# Editing a nanobody against a Nostocales DUF4327 protein

The target was a small DUF4327 domain-containing protein from the cyanobacterial order Nostocales. The site was largely helical, with flanking loops, and mixed nonpolar side chains with charged and polar ones.

Target sequence: MIQQVIHPMVKLQRNVQSLVESNIIKPNDRIWKIALLYGDEWQHWKQELLDFGFSTQDPIGDLLAVEKWDDD

Starting nanobody, 118 residues: QVQLQESGGGLVQAGGSLRLSCAASAALSSIAAVGWYRQAPGKERAAAAAAYPGGPDYAADSVKGRFTISRDNAKNTVYLQMNSLKPEDTAVYYCAAIAWSNLDSIYWGQGTQVTVSS

The predicted pose of the binder on its target:
């Protein structure tokens, strides 16, 4: 069995995609809207998003559209 | 900065109801989102319910249909109506908010204890 290490941002994308599929949030919502769903973990995820060039005012759909995460 | 003050916690029998209040130091029109969190003994603090402008309210599966958020703009107060309470609802409940002036941060209240006896 081959096990791959999943990039942390892929984990965020999957969680957010699940929230969209459950109709809790929509792709046109802005990223800051997920903050109350992440609570104590939000400062960590906010910093990761900023480090990858996102603004918390970007649409969630932009986060979901990323196909590759490239660590510098 | 927005300050949040919870009240209304206490002891209640299973099947009972409580209404928690969260008084905000600023007009509710300045608040972009509001939520209620709870931390049960030995567990991480988790979202129970949240309300967003123009969108459907969020409720965790464990409280869906039983917990409702409401607002009183004149009193700058947000409420959590908790019905059909169960012992597993025992937790410290926290009010949390995001202000339009600082979308990057969550403001937290101090917490109020809710204990549901069987």
């Amino acid at each position: 069995m081959i096990q791959q290490v999943i990039h942390p941002m892929v984990k965020l994308q999957r969680n957010v995609q699940s929230l969209v599929e459950s109709n809790i949030i929509k792709p046109n919502d802005r990223i800051w809207k997920i903050a109350l769903l992440y609570g104590d973990e939000w400062q960590h995820w906010k910093q990761e998003l900023l480090d990858f060039g996102f603004s918390t005012q970007d649409p969630i759909g932009d986060l979901l559209a990323v196909e590759k995460w490239d660590d510098d | 900065q927005v300050q949040l003050q919870e009240s209304g916690g206490g002891l209640v029998q299973a099947g009972g109801s409580l209404r928690l209040s969260c008084a905000a130091s600023a007009a509710l029109s300045s608040i972009a989102a509001v939520g209620w969190y709870r931390q049960a003994p030995g567990k991480e603090r988790a979202a129970a319910a949240a309300a967003y402008p123009g969108g459907p309210d969020y409720a965790a599966d464990s409280v869906k249909g039983r917990f409702t958020i409401s607002r009183d703009n004149a009193k700058n107060t947000v409420y959590l109506q908790m019905n059909s309470l169960k012992p597993e609802d025992t937790a410290v409940y926290y009010c949390a908010a995001i202000a339009w002036s600082n979308l990057d941060s969550i403001y937290w209240g101090q917490g109020t204890q809710v204990t549901v006896s069987s």

Residues are numbered sequentially along each chain, without an antibody numbering scheme. The target's W32, A35, L36 and L37 formed a hydrophobic patch around K33, with D40, E41, Q43, K46 and T56 offering polar partners nearby. All structures and outcomes were computed, with each edit judged from a predicted interface and nothing measured. Each mutant was compared with the parent sequence, the best design up to that point.

## A32H

A32H brought a predicted loss. The CDR1 alanine had rested against the target's W32, and with histidine no reliable binding pose emerged. The larger, polar ring may have been hard to accommodate there.

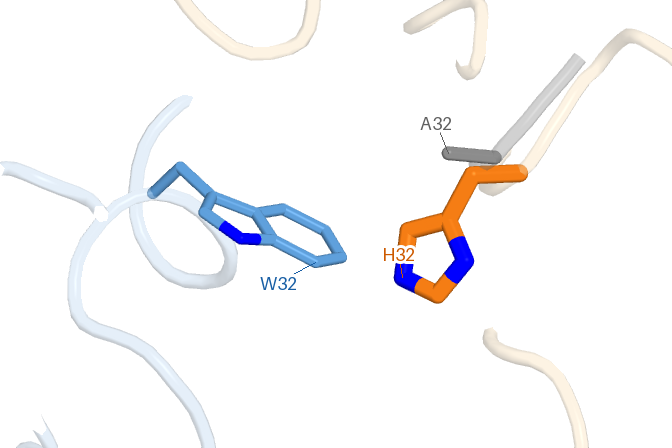
A32H beside target W32, with the old side chain in gray, the new one in orange and target residues in blue. Dashes in these pictures mark polar contacts in a single prediction; the discussion ignores those that don't recur across predictions.

## I106T

The I106T mutant ranked lower. In CDR3, isoleucine had lain against the target's A35, L36, G39 and W42, whereas the threonine complex could not be modelled with confidence. Threonine keeps the branching but is smaller and carries a hydroxyl, probably a poor match for this nonpolar surface.

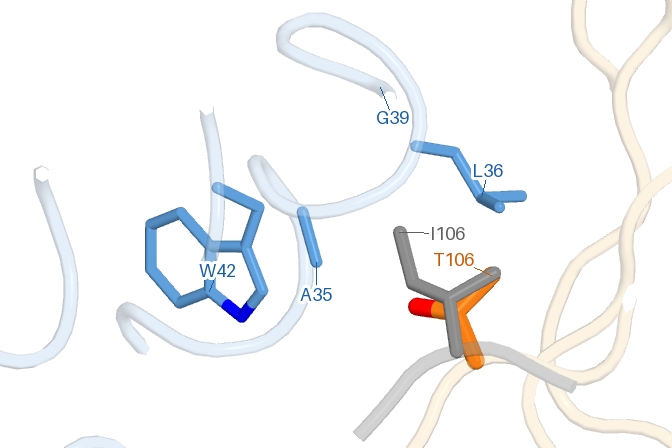
I106T with target A35, L36, G39 and W42.

## G54R/Y58L

Together, G54R and Y58L in CDR2 gave a predicted loss. The glycine had made no consistent contact, while the tyrosine had covered the target's I24 and L37. The mutant's placement was uncertain, and either the lost ring or the lost glycine flexibility could have been responsible.

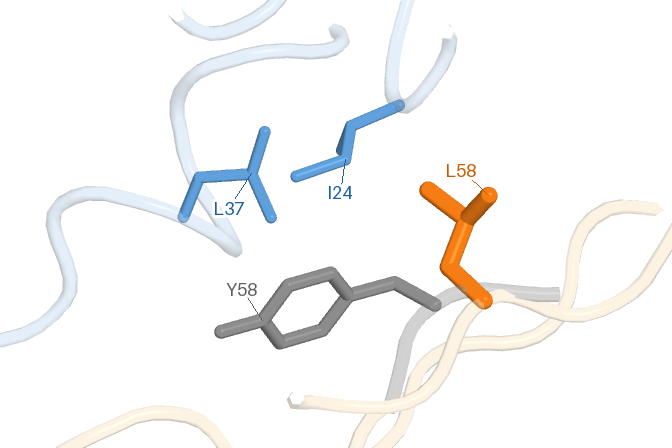
Y58L near target I24 and L37.

## A50L

A50L ranked higher and became the parent sequence. This CDR2 alanine had made no lasting contact, but leucine reached the target's L36 and L37. The longer side chain probably filled a gap and buried more hydrophobic surface.

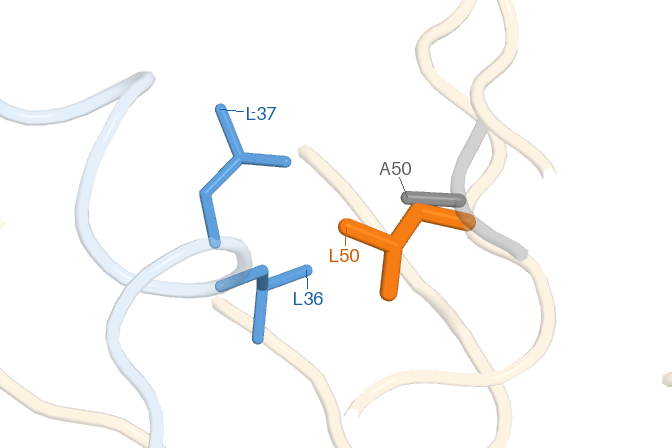
A50L facing target L36 and L37.

## I106P

A large predicted loss followed I106P. Proline kept the contacts with the target's A35 and L36 but gave up G39 and W42. Binder Y37 also lost a hydrogen bond to the backbone of target G39, although binder S105 gained one to target K46. Proline's compact ring probably covered too little surface, and may have constrained CDR3.

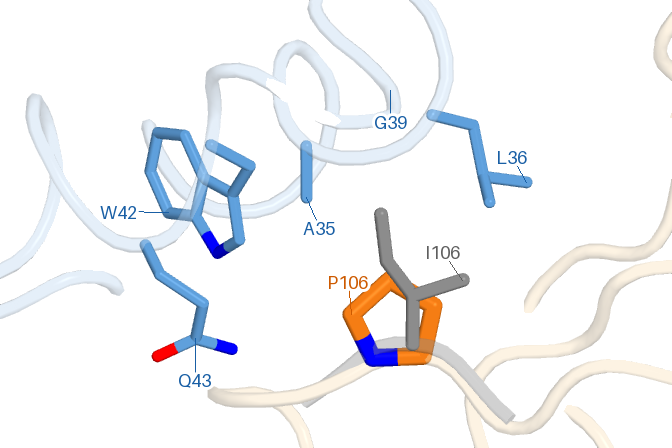
I106P with target A35, L36, G39, W42 and Q43.

## Y52W

Y52W produced a predicted gain and was carried forward. The CDR2 tyrosine had lain against the target's K33 and hydrogen-bonded to its backbone. Tryptophan preserved both interactions and also reached the target's W32 and L37. Its broader ring apparently outweighed the loss of packing between binder Y37 and target L36.

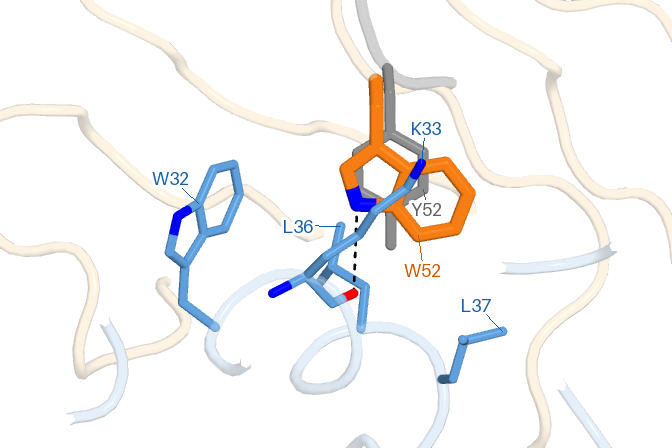
Y52W among target W32, K33, L36 and L37.

## I98N/I106R

The CDR3 mutant I98N/I106R ranked far lower. Isoleucine 98 had contacted the target's W32 and L36, but asparagine only grazed L36. Arginine 106 exchanged the isoleucine's packing for hydrogen bonds to the backbone of target A35 and Y38. These probably could not repay the lost nonpolar burial, though neither edit's share could be separated.

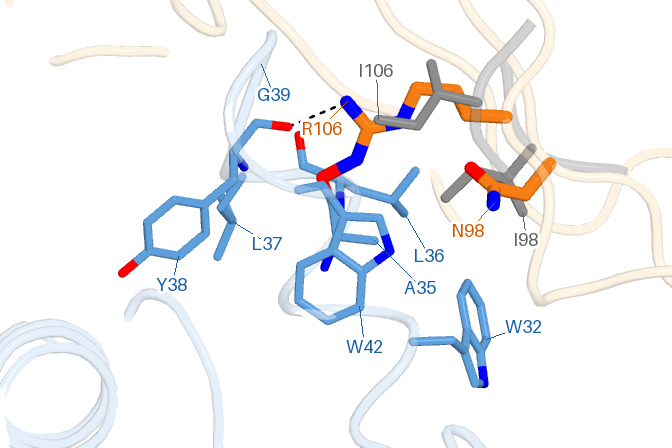
I98N/I106R with target W32, A35, L36, Y38, G39 and W42.

## I98M/S105N

I98M/S105N ranked higher, and both edits entered the parent sequence. Flexible methionine kept the contacts with target W32 and L36 and added A35. Next along CDR3's contact surface, serine had only brushed the target's K46, whereas asparagine hydrogen-bonded to both Q43 and K46. Binder D104 lost its contacts with K46, while binder Y37 regained target L36. Either edit, or both, could have supplied the gain.

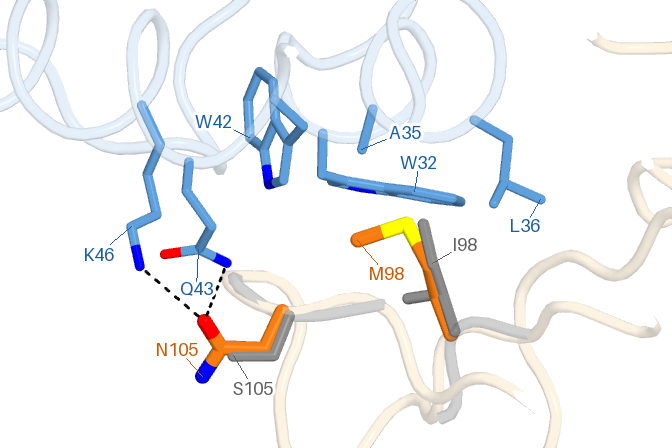
I98M/S105N with target W32, A35, L36, Q43 and K46.

## A33L/L50M

A33L/L50M caused a large predicted loss. In CDR1, leucine added the target's W32 and K33 to alanine's contact with L36, and methionine 50 still touched target L36 and L37. However, binder W52 and M98 both lost target W32. Crowding by the new leucine was a plausible cause, but the edits were not tested apart.

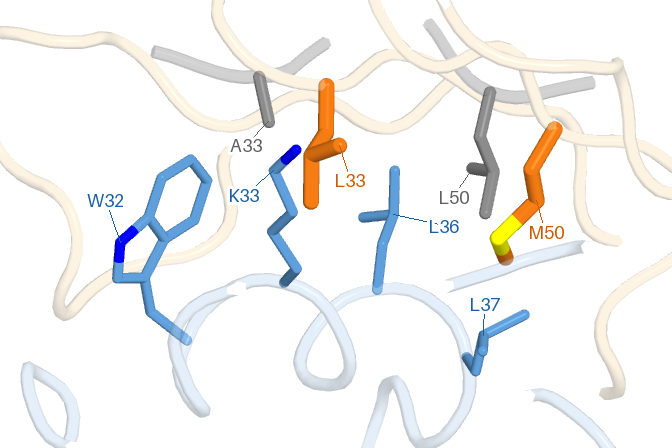
A33L/L50M against target W32, K33, L36 and L37.

## N105V

With N105V, the design ranked lower. Valine could not reproduce asparagine's hydrogen bonds to the target's Q43 and K46 and found no stable contact. Binder L103 also lost its interactions with target T56 and Q57. The result suggested that the amide mattered at this polar edge.

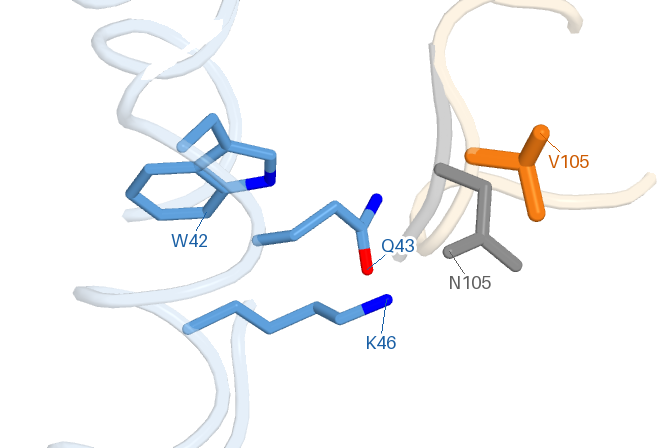
N105V near target W42, Q43 and K46.

## L50R

L50R ranked far lower. Arginine contacted the target's L36 and L37 as leucine had, but binder A33 lost target L36 and binder W52 lost target W32. A long, charged side chain among leucines probably paid a desolvation cost and disturbed its neighbours.

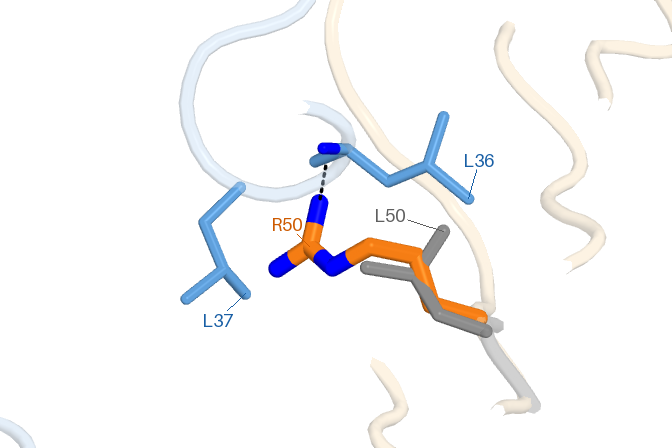
L50R against target L36 and L37.

## V34D/G55F

V34D/G55F left the ranking essentially unchanged and was not kept. In CDR1, aspartate only skimmed the target's L36, as valine had. In CDR2, phenylalanine packed against target K33, which glycine had hardly reached, while binder Y37 lost its hydrogen bond to target G39. The added packing brought no net predicted benefit.

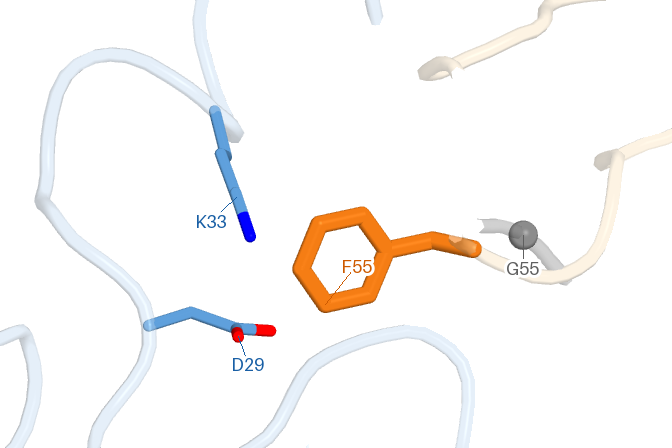
G55F near target D29 and K33.

## A32L/D104G

A predicted loss came with A32L/D104G. Leucine touched the target's W32, as alanine had. Glycine in CDR3 retained the backbone hydrogen bond to target W42 but lacked aspartate's bond to T56. Binder Y37 and W52 also lost hydrogen bonds to the target backbone, despite new contacts elsewhere. This mutant alone could not show which edit was responsible.

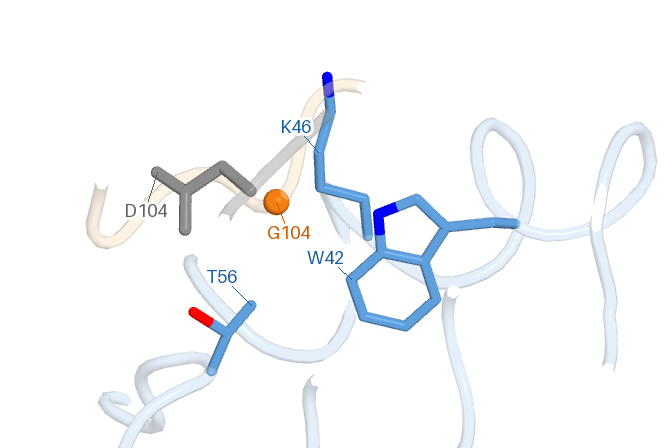
D104G with target W42, K46 and T56.

## L50V

L50V ranked about level with the parent sequence, which kept its leucine. Valine still reached the target's L36 and L37, while binder W52 traded target W32 for I24. Either branched, nonpolar side chain seemed adequate here.

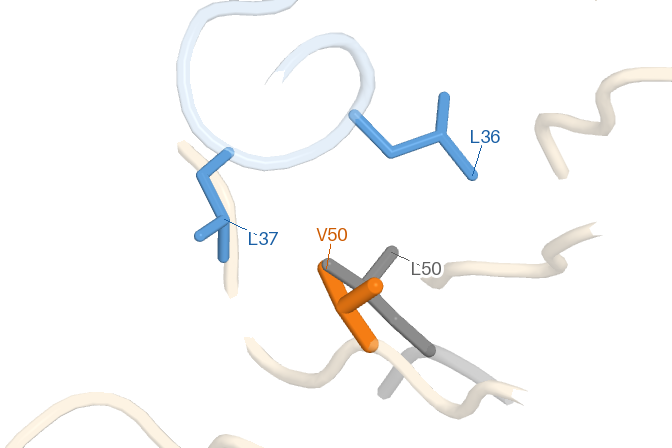
L50V beside target L36 and L37.

## A32L

On its own, A32L gave a large predicted loss. Leucine still met the target's W32, but binder W52 lost that contact and binder L103 lost target T56 and Q57. As with histidine, extra bulk seemed poorly tolerated. The milder loss with A32L/D104G suggested that leucine could account for that result, and that glycine may have softened it.

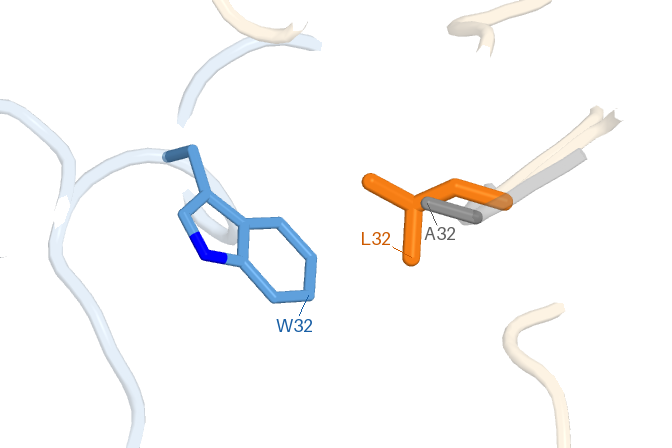
A32L against target W32.

## P53D/A99L

P53D/A99L ranked higher and became the parent sequence. Neither position, in CDR2 and CDR3 respectively, contacted the target consistently before or after, and binder Y37 lost its hydrogen bond to target G39. The contacts did not explain the gain.

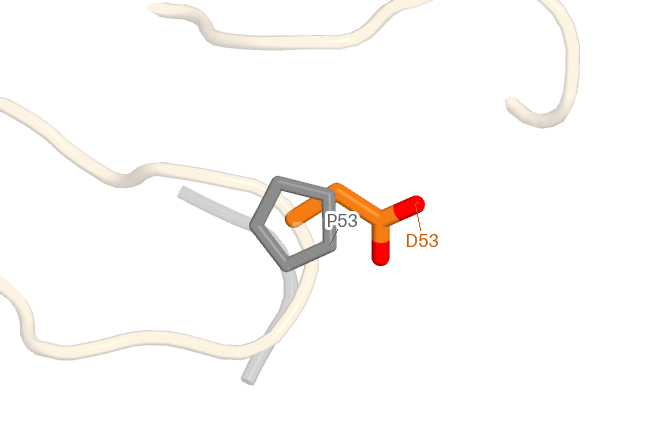
P53D, with no target residue close enough to be drawn.

## The resulting design

The best design carried A50L/Y52W/P53D/I98M/A99L/S105N. It ranked far higher than the start, and its interface was predicted with confidence.

Final sequence: QVQLQESGGGLVQAGGSLRLSCAASAALSSIAAVGWYRQAPGKERAAAALAWDGGPDYAADSVKGRFTISRDNAKNTVYLQMNSLKPEDTAVYYCAAMLWSNLDNIYWGQGTQVTVSS

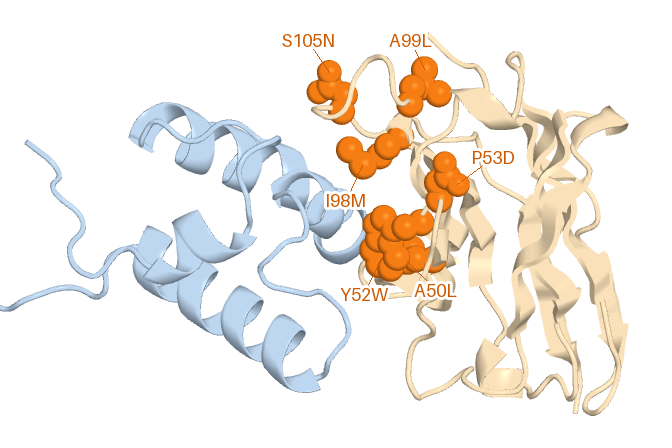
The final complex, with the target in pale blue, the binder in pale orange and the changed side chains as orange spheres.

## What the target asked of a binder

The predictions favored close nonpolar coverage of the target's W32, A35, L36 and L37. On the binder, that meant leucine or valine at 50, tryptophan at 52, and isoleucine at 106, reaching on to target G39 and W42. Methionine at 98 fitted this pattern, though it was never tested alone. At the polar edge, the predictions preferred asparagine at binder position 105, bonding to target Q43 and K46.

Binder Y37, Y58, W100 and the salt bridge from binder R45 to target D40 also supported the modelled interface, but their individual contributions were not isolated.

The predictions disfavored bulk at binder position 32, and possibly 33, charge at 50, valine at 105, and proline or polar replacements at 106. Added contacts were no guarantee of a predicted gain, particularly when neighbouring binder residues lost their hold on the target's W32.